Q: The target is mitochondrial thiosulfate sulfurtransferase RDL2 from Erysiphe: MIDARRLSRPYTTSDNPESSEGTIKYYNFSDIKELIKAPPSSTRALIDVRENNELYHHGTIPGSLNIPLNSFPEVFTITADEFERLVGFTRPKKDVELIFFCHAGIRSFQAAFRAKMAGWSHVGNYSGGWVDWTENRGKVLKVNPPELMTGKET

The starting minibinder is: QTPLKIFERVFDLMAERAKKGEKITKEDIEKELAERMKENGLSEDEQKELAIDTKSFISFMLEVLN

Backbone model:
Amino acid sequence: MIDARRLSRPYTTSDNPESSEGTIKYYNFSDIKELIKAPPSSTRALIDVRENNELYHHGTIPGSLNIPLNSFPEVFTITADEFERLVGFTRPKKDVELIFFCHAGIRSFQAAFRAKMAGWSHVGNYSGGWVDWTENRGKVLKVNPPELMTGKET
Amino acid sequence: QTPLKIFERVFDLMAERAKKGEKITKEDIEKELAERMKENGLSEDEQKELAIDTKSFISFMLEVLN
Repeated sequence: MIDARRLSRPYTTSDNPESSEGTIKYYNFSDIKELIKAPPSSTRALIDVRENNELYHHGTIPGSLNIPLNSFPEVFTITADEFERLVGFTRPKKDVELIFFCHAGIRSFQAAFRAKMAGWSHVGNYSGGWVDWTENRGKVLKVNPPELMTGKET
Repeated sequence: QTPLKIFERVFDLMAERAKKGEKITKEDIEKELAERMKENGLSEDEQKELAIDTKSFISFMLEVLN
């Protein structure tokens, strides 16, 4: 009910873990660049919420996982088994920080909101998104379409 | 400034109208987004690059505001 006003604002200050009281943490290019340099971590996941074909055409940020939000807007409320079937990886535990990005931060804001409402304690938005990443010449991982994307299921 | 700030502004405006009891329509959101994008100097090409985001955001707003 009162959440509508809080939903309109990503958290814009520097990293504040105590802000996990239902706010979305803001990430910038430098934050993400440092994030992907670090060894893989079981405590944070970087998530590209663009649709698969956007990744096929443009690539993604190295180390990110893909959750195509428009195809699966319910992805954070379904069971872990259903999640894994749909997106192809094990659902992060609820205490893992989920840091979302998309083209320009808009879909990733929605993703962060939905994940927070579904019980993930720590959510972030790289609000500059793919536009900001490429403008800053961030490293790009090429993504190839899988053969199964021919639209034929057996 | 950033496209997200435009969308956040539109969300705030529509949320305030919904709080007053208005039914928010898809057309209300589309009109406000278009106006704010022009006011902030987004070209037609930049707006086209945001078409997926715009569609997704409108669906999301209709879900959470109604």

A: Every structure and binding effect here comes from computation, not experiment.

Q: Binder Pro3 grazes target Ile106. Does a mutant with arginine in its place outperform the starting design?

A: No, predicted binding is on par. Arginine also only grazes Ile106, so the start remains the working design.

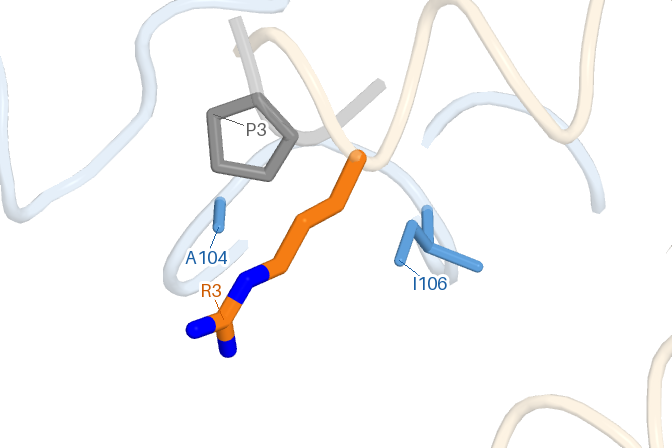
Arginine in place of Pro3 near target Ala104 and Ile106, with old side chains gray, new ones orange and target residues blue. These views use one predicted model apiece and draw its polar contacts as dashes; the description keeps to bonds found in a majority of the models.

Q: Predict the effect of serine in place of Glu49, glutamate in place of Asp53 and alanine in place of Phe60. Glu49 brushes target His103, Asp53 contacts Ile106 and pairs with Arg107, and Phe60 rests on Gln110, Phe113 and Arg114.

A: Complex formation is predicted to be strongly disfavoured, with no reliable pose. Losing Phe60's ring is a plausible cause, though not isolated.

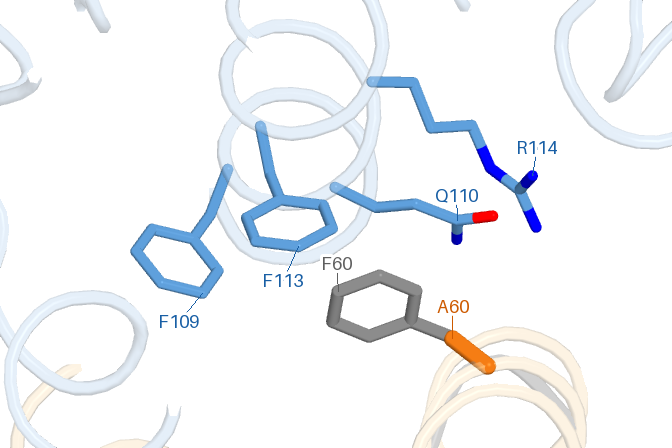
Alanine in place of Phe60, overlaid on the earlier pose, near target Phe109, Gln110, Phe113 and Arg114.

Q: Would aspartate in place of Glu63, which salt-bridges target Arg114, hurt?

A: No, it's predicted to help, and is kept. The bridge persists, and binder Glu8 gains a hydrogen bond to target Tyr11. The shorter side chain may hold its charge more steadily.

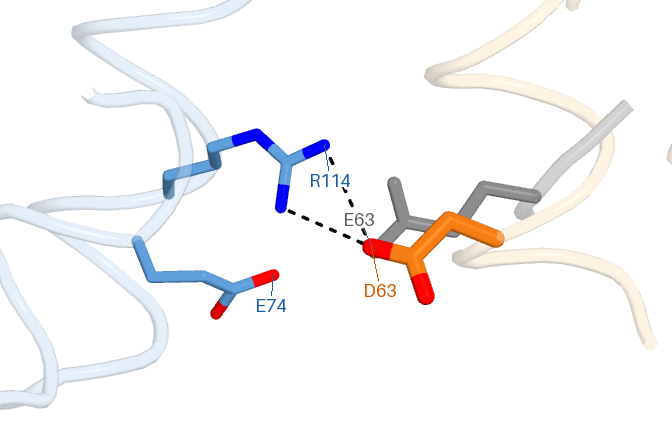
Aspartate in place of Glu63, near target Glu74 and Arg114.

Q: Is binding better with leucine in place of Glu8, isoleucine in place of Glu49 and asparagine in place of Phe57? Glu8 contacts target Tyr11, Glu49 now holds nothing, and Phe57 lies against Ile106, Phe109 and Gln110.

A: Yes, predicted binding improves, making this the working design. In a shifted pose, Leu8 meets target Phe109, Ile49 grazes Ile106 and Asn57 hydrogen-bonds to Gln110. Binder Phe7 gains Phe109 and Gln110, while Asp53 loses Ile106 and Ser56 its bond to Gln110. The replacements can't be credited separately.

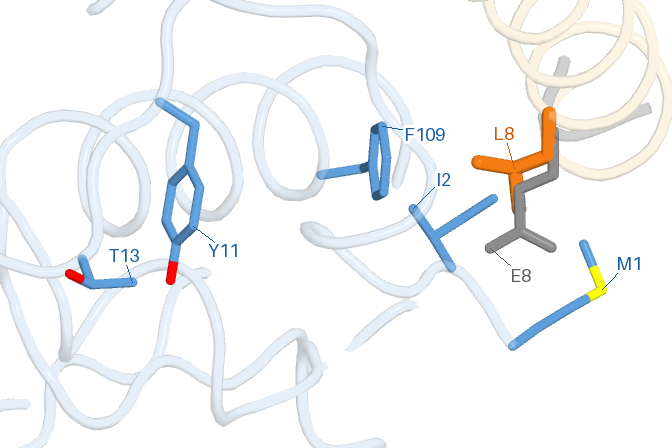
Leucine in place of Glu8, near target Tyr11 and Phe109.

Q: What follows from glutamine in place of Leu4, which packs against target Ile106, and glycine in place of Ser56, which skims Asn70 and Gln110?

A: Predicted binding falls sharply. Gln4 moves to target Gly105, Gly56 skims Gln110, and binder Phe7 and Phe60 lose Gln110 and Phe109 respectively. Glutamine may suit the greasy patch poorly, and glycine may loosen the helix.

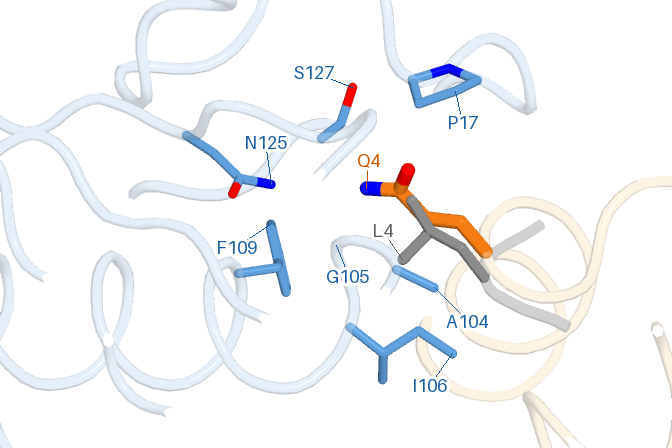
Glutamine in place of Leu4, near target Gly105, Ile106 and Phe109.

Q: Would methionine in place of Pro3, serine in place of Phe7 and tryptophan in place of Asn57 hurt? Pro3 grazes target Ile106, Phe7 covers Ile106, Phe109 and Gln110, and Asn57 bonds to Gln110.

A: Yes, badly, in the prediction. The pose shifts, Met3 and Ser7 hold nothing, and Trp57 covers Phe7's former partners, apparently without compensating.

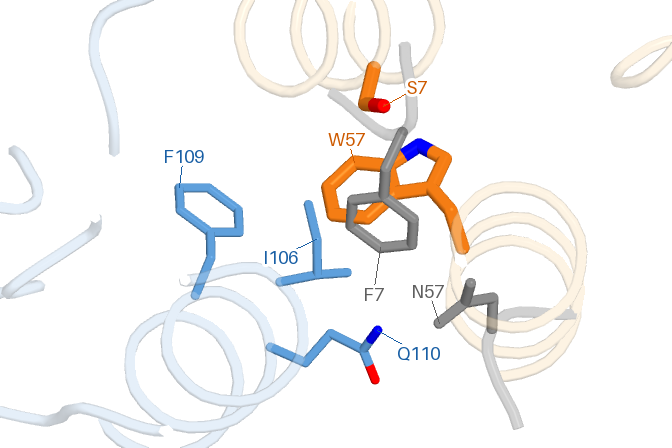
Tryptophan in place of Asn57 and serine in place of Phe7, near target Ile106, Phe109 and Gln110.

Q: Does methionine in place of Pro3, with tryptophan in place of Asp12 and asparagine in place of Ala18, beat the working design? Pro3 and Asp12 brush target Ile106 and Ile2 respectively; Ala18 has no partner.

A: No, it's predicted to underperform. The binder shifts, Trp12 meeting target Leu7 and Pro10, Met3 brushing Ile106 and Asn18 brushing Arg5. These contacts don't explain the decline.

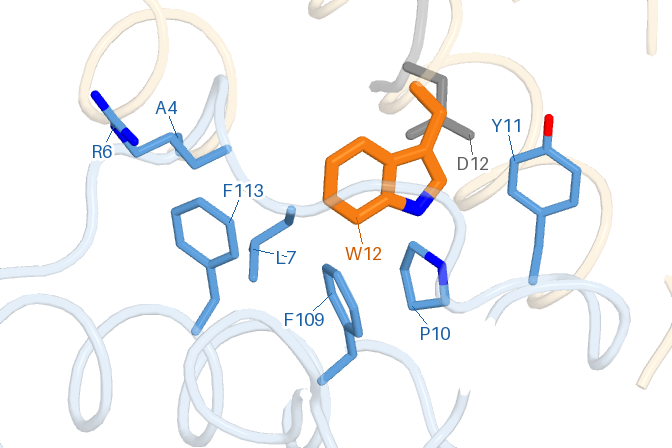
Tryptophan in place of Asp12, near target Leu7 and Pro10.

Q: Predict the outcome of leucine in place of Lys19, which leans on target Ser8, and glutamine in place of Leu33, which has no target contact.

A: Complex formation is predicted to be favoured, so both stay. The pose shifts, Leu19 settles against target Arg5, Gln33 stays clear, and binder Phe60 loses Phe109. Removing a positive charge near arginine may help, though neither replacement appears alone.

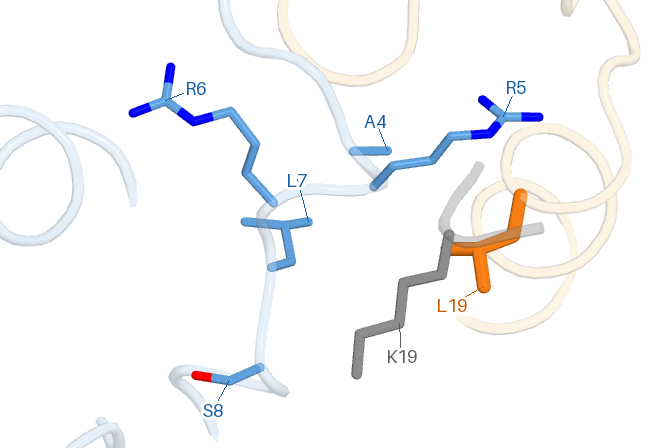
Leucine in place of Lys19, near target Arg5 and Ser8.

Q: Would glutamate in place of Asp12, now salt-bridged to target Arg9, and serine in place of the unengaged Ala15 hurt?

A: No real effect is expected. Both only skim the target around Pro10 and Tyr11, suggesting the bridge is dispensable.

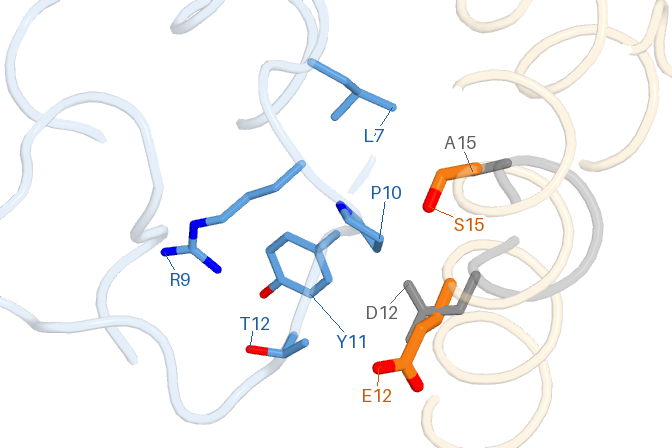
Glutamate in place of Asp12 and serine in place of Ala15, near target Arg9, Pro10 and Tyr11.

Q: Is tryptophan in place of Phe60, which rests on target Gln110, Phe113 and Arg114, an improvement?

A: No, predicted binding is far worse. Tryptophan keeps those partners and adds Phe109, so lost contact isn't the explanation; the larger ring may fit awkwardly.

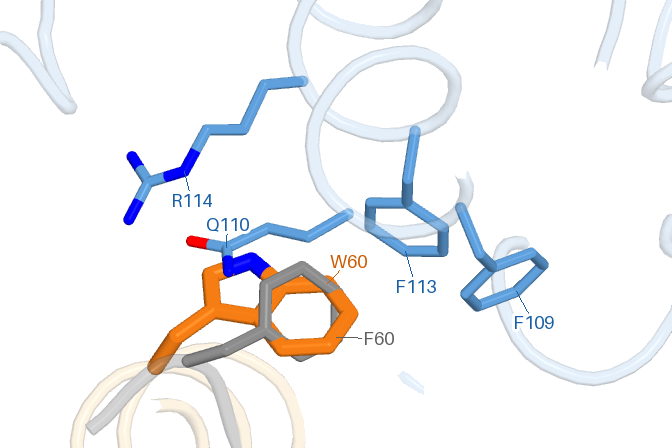
Tryptophan in place of Phe60, near target Phe109, Gln110, Phe113 and Arg114.

Q: What about glutamate in place of Asp12, serine in place of Ala15 and lysine in place of Ala34? Only Asp12 engages the target, at Arg9.

A: Complex formation is predicted to be unaffected. Glu12 brushes target Ser8 and Pro10; the others make no lasting contact.

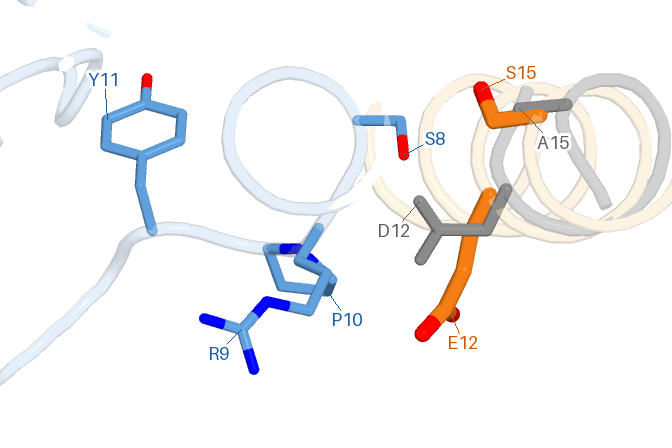
Glutamate in place of Asp12 and serine in place of Ala15, near target Ser8, Arg9 and Pro10.

Q: Would valine in place of Ile6 and serine in place of Ala15 hurt? Neither original holds the target.

A: Predicted binding hardly changes, probably because the new residues don't hold it either.

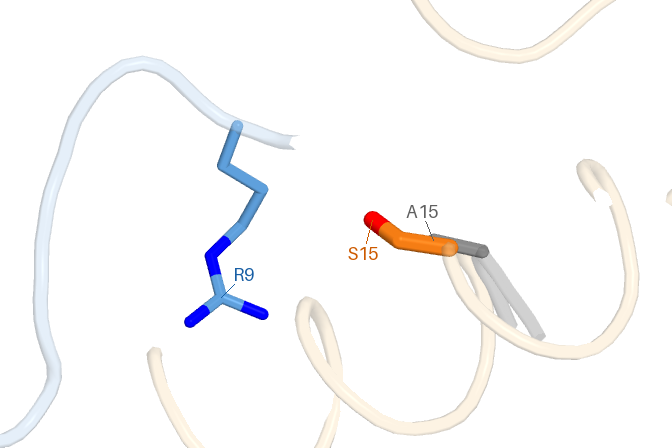
Serine in place of Ala15, near target Arg9.

Q: Does glutamate alone in place of Asp12, the partner of target Arg9, outperform the working design?

A: No, it's predicted to be on par. The pose shifts and Glu12 finds no steady partner, so the bridge again looks expendable.

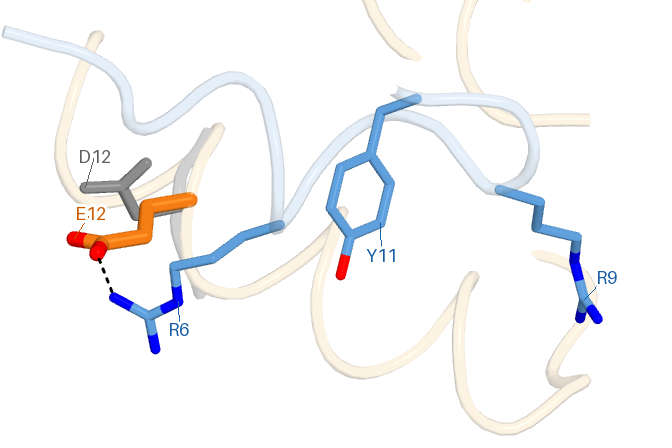
Glutamate in place of Asp12, near target Arg6, Arg9 and Tyr11.

Q: Predict the effect of glutamate in place of Asp12, bridged to target Arg9, together with alanine in place of Ile52, which has no target contact.

A: Predicted binding improves, and this becomes the working design. Glu12 grazes target Ser8 and Ala52 stays clear. Since glutamate alone is neutral, alanine or the combination seems responsible, though contacts don't show how.

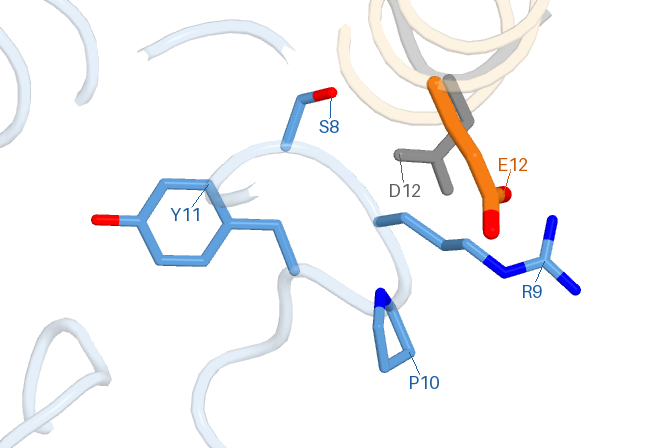
Glutamate in place of Asp12, near target Ser8 and Arg9.

Q: Would histidine in place of Leu4, glutamine in place of Ala15 and aspartate in place of Phe60 hurt? Leu4 contacts target Ile106, Ala15 brushes Arg5, and Phe60 covers Gln110, Phe113 and Arg114.

A: Yes, it's predicted to hurt severely, leaving no dependable pose. Making two hydrophobic contacts polar at once is the likely reason.

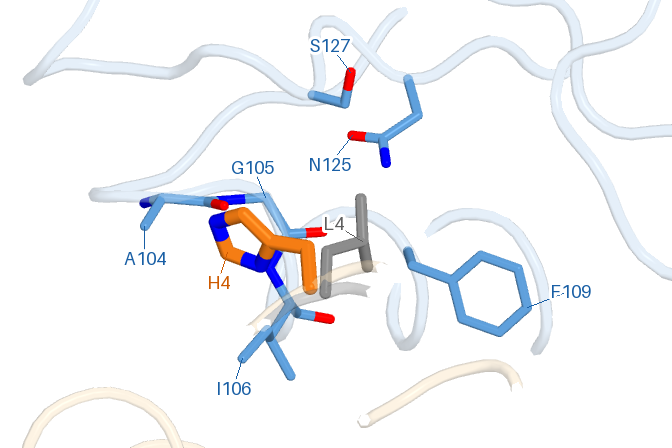
Histidine in place of Leu4, overlaid on the earlier pose, near target Gly105, Ile106 and Phe109.

Q: Is glycine in place of Ala15, which brushes target Arg5, any better?

A: No, predicted binding is similar. Glycine skims Arg5 and Ser8, so the methyl group seems to contribute little.

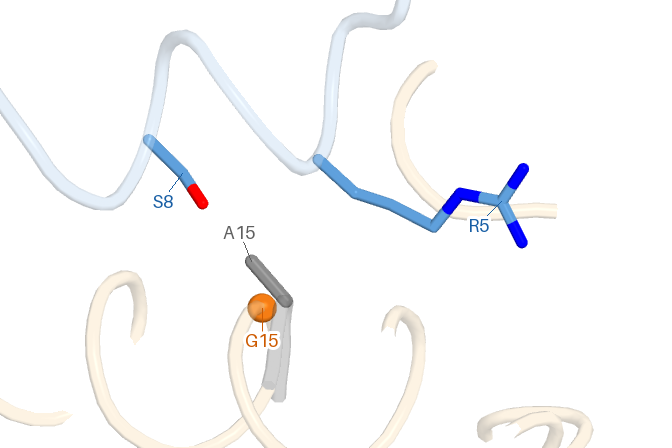
Glycine in place of Ala15, near target Arg5 and Ser8.

Q: What follows from isoleucine in place of Phe7, which spans target Ile106, Phe109 and Gln110?

A: Complex formation is predicted to be strongly disfavoured. The pose shifts and isoleucine reaches only Ile106. Hydrophobicity alone apparently can't replace the ring's reach.

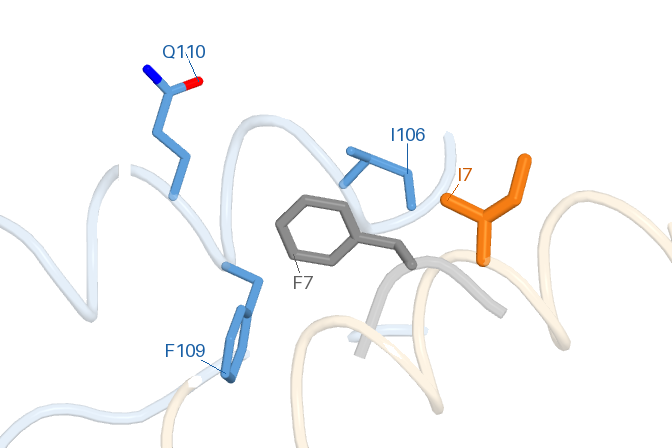
Isoleucine in place of Phe7, near target Ile106, Phe109 and Gln110.

Q: Would phenylalanine in place of Leu4 and tryptophan in place of Phe7 hurt? Both originals contact target Ile106, and Phe7 also Phe109 and Gln110.

A: Yes, predicted binding weakens, although Phe4 adds target Gly105, Phe109 and Ser127, and Trp7 keeps Phe7's partners. The extra bulk may crowd the patch.

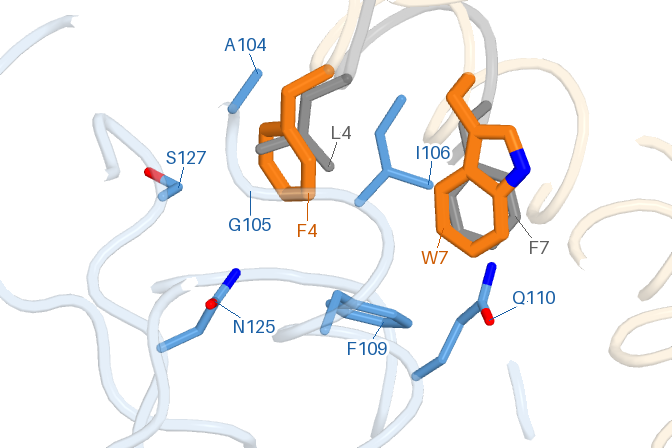
Phenylalanine in place of Leu4 and tryptophan in place of Phe7, near target Gly105, Ile106, Phe109 and Gln110.

Q: Which design is best overall?

A: The working design that gained Glu12 and Ala52, which also carries Leu8, Leu19, Gln33, Ile49, Asn57 and Asp63. It is predicted to bind far better than the start: QTPLKIFLRVFELMAERALKGEKITKEDIEKEQAERMKENGLSEDEQKILAADTKSNISFMLDVLN

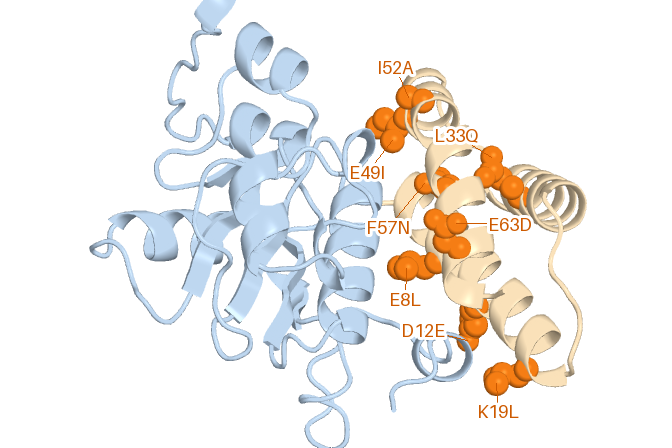
The final complex, with the target pale blue, the binder pale orange and changed side chains as orange spheres.

Q: What does this target want from a binder?

A: The predictions favour hydrophobic cover for the target helix bearing Ile106, Phe109 and Phe113. The binder's first helix supplies Leu4, Phe7, Leu8 and Phe11, and its third Phe60 and Val64. Phenylalanine fits best among the residues tried at 7 and 60.

Around that core, the favoured design pairs binder Asp53 with target Arg107, Asp63 with Arg114 and Asn57 with Gln110, while Leu19 rests on Arg5 and Ile49 on Ala104. Binder positions 3, 6, 12, 15 and 34 tolerate some replacements.

Avoid smaller, polar or bulkier residues at binder positions 4, 7 and 60: every mutant altering them is predicted to bind worse, even when it adds contacts.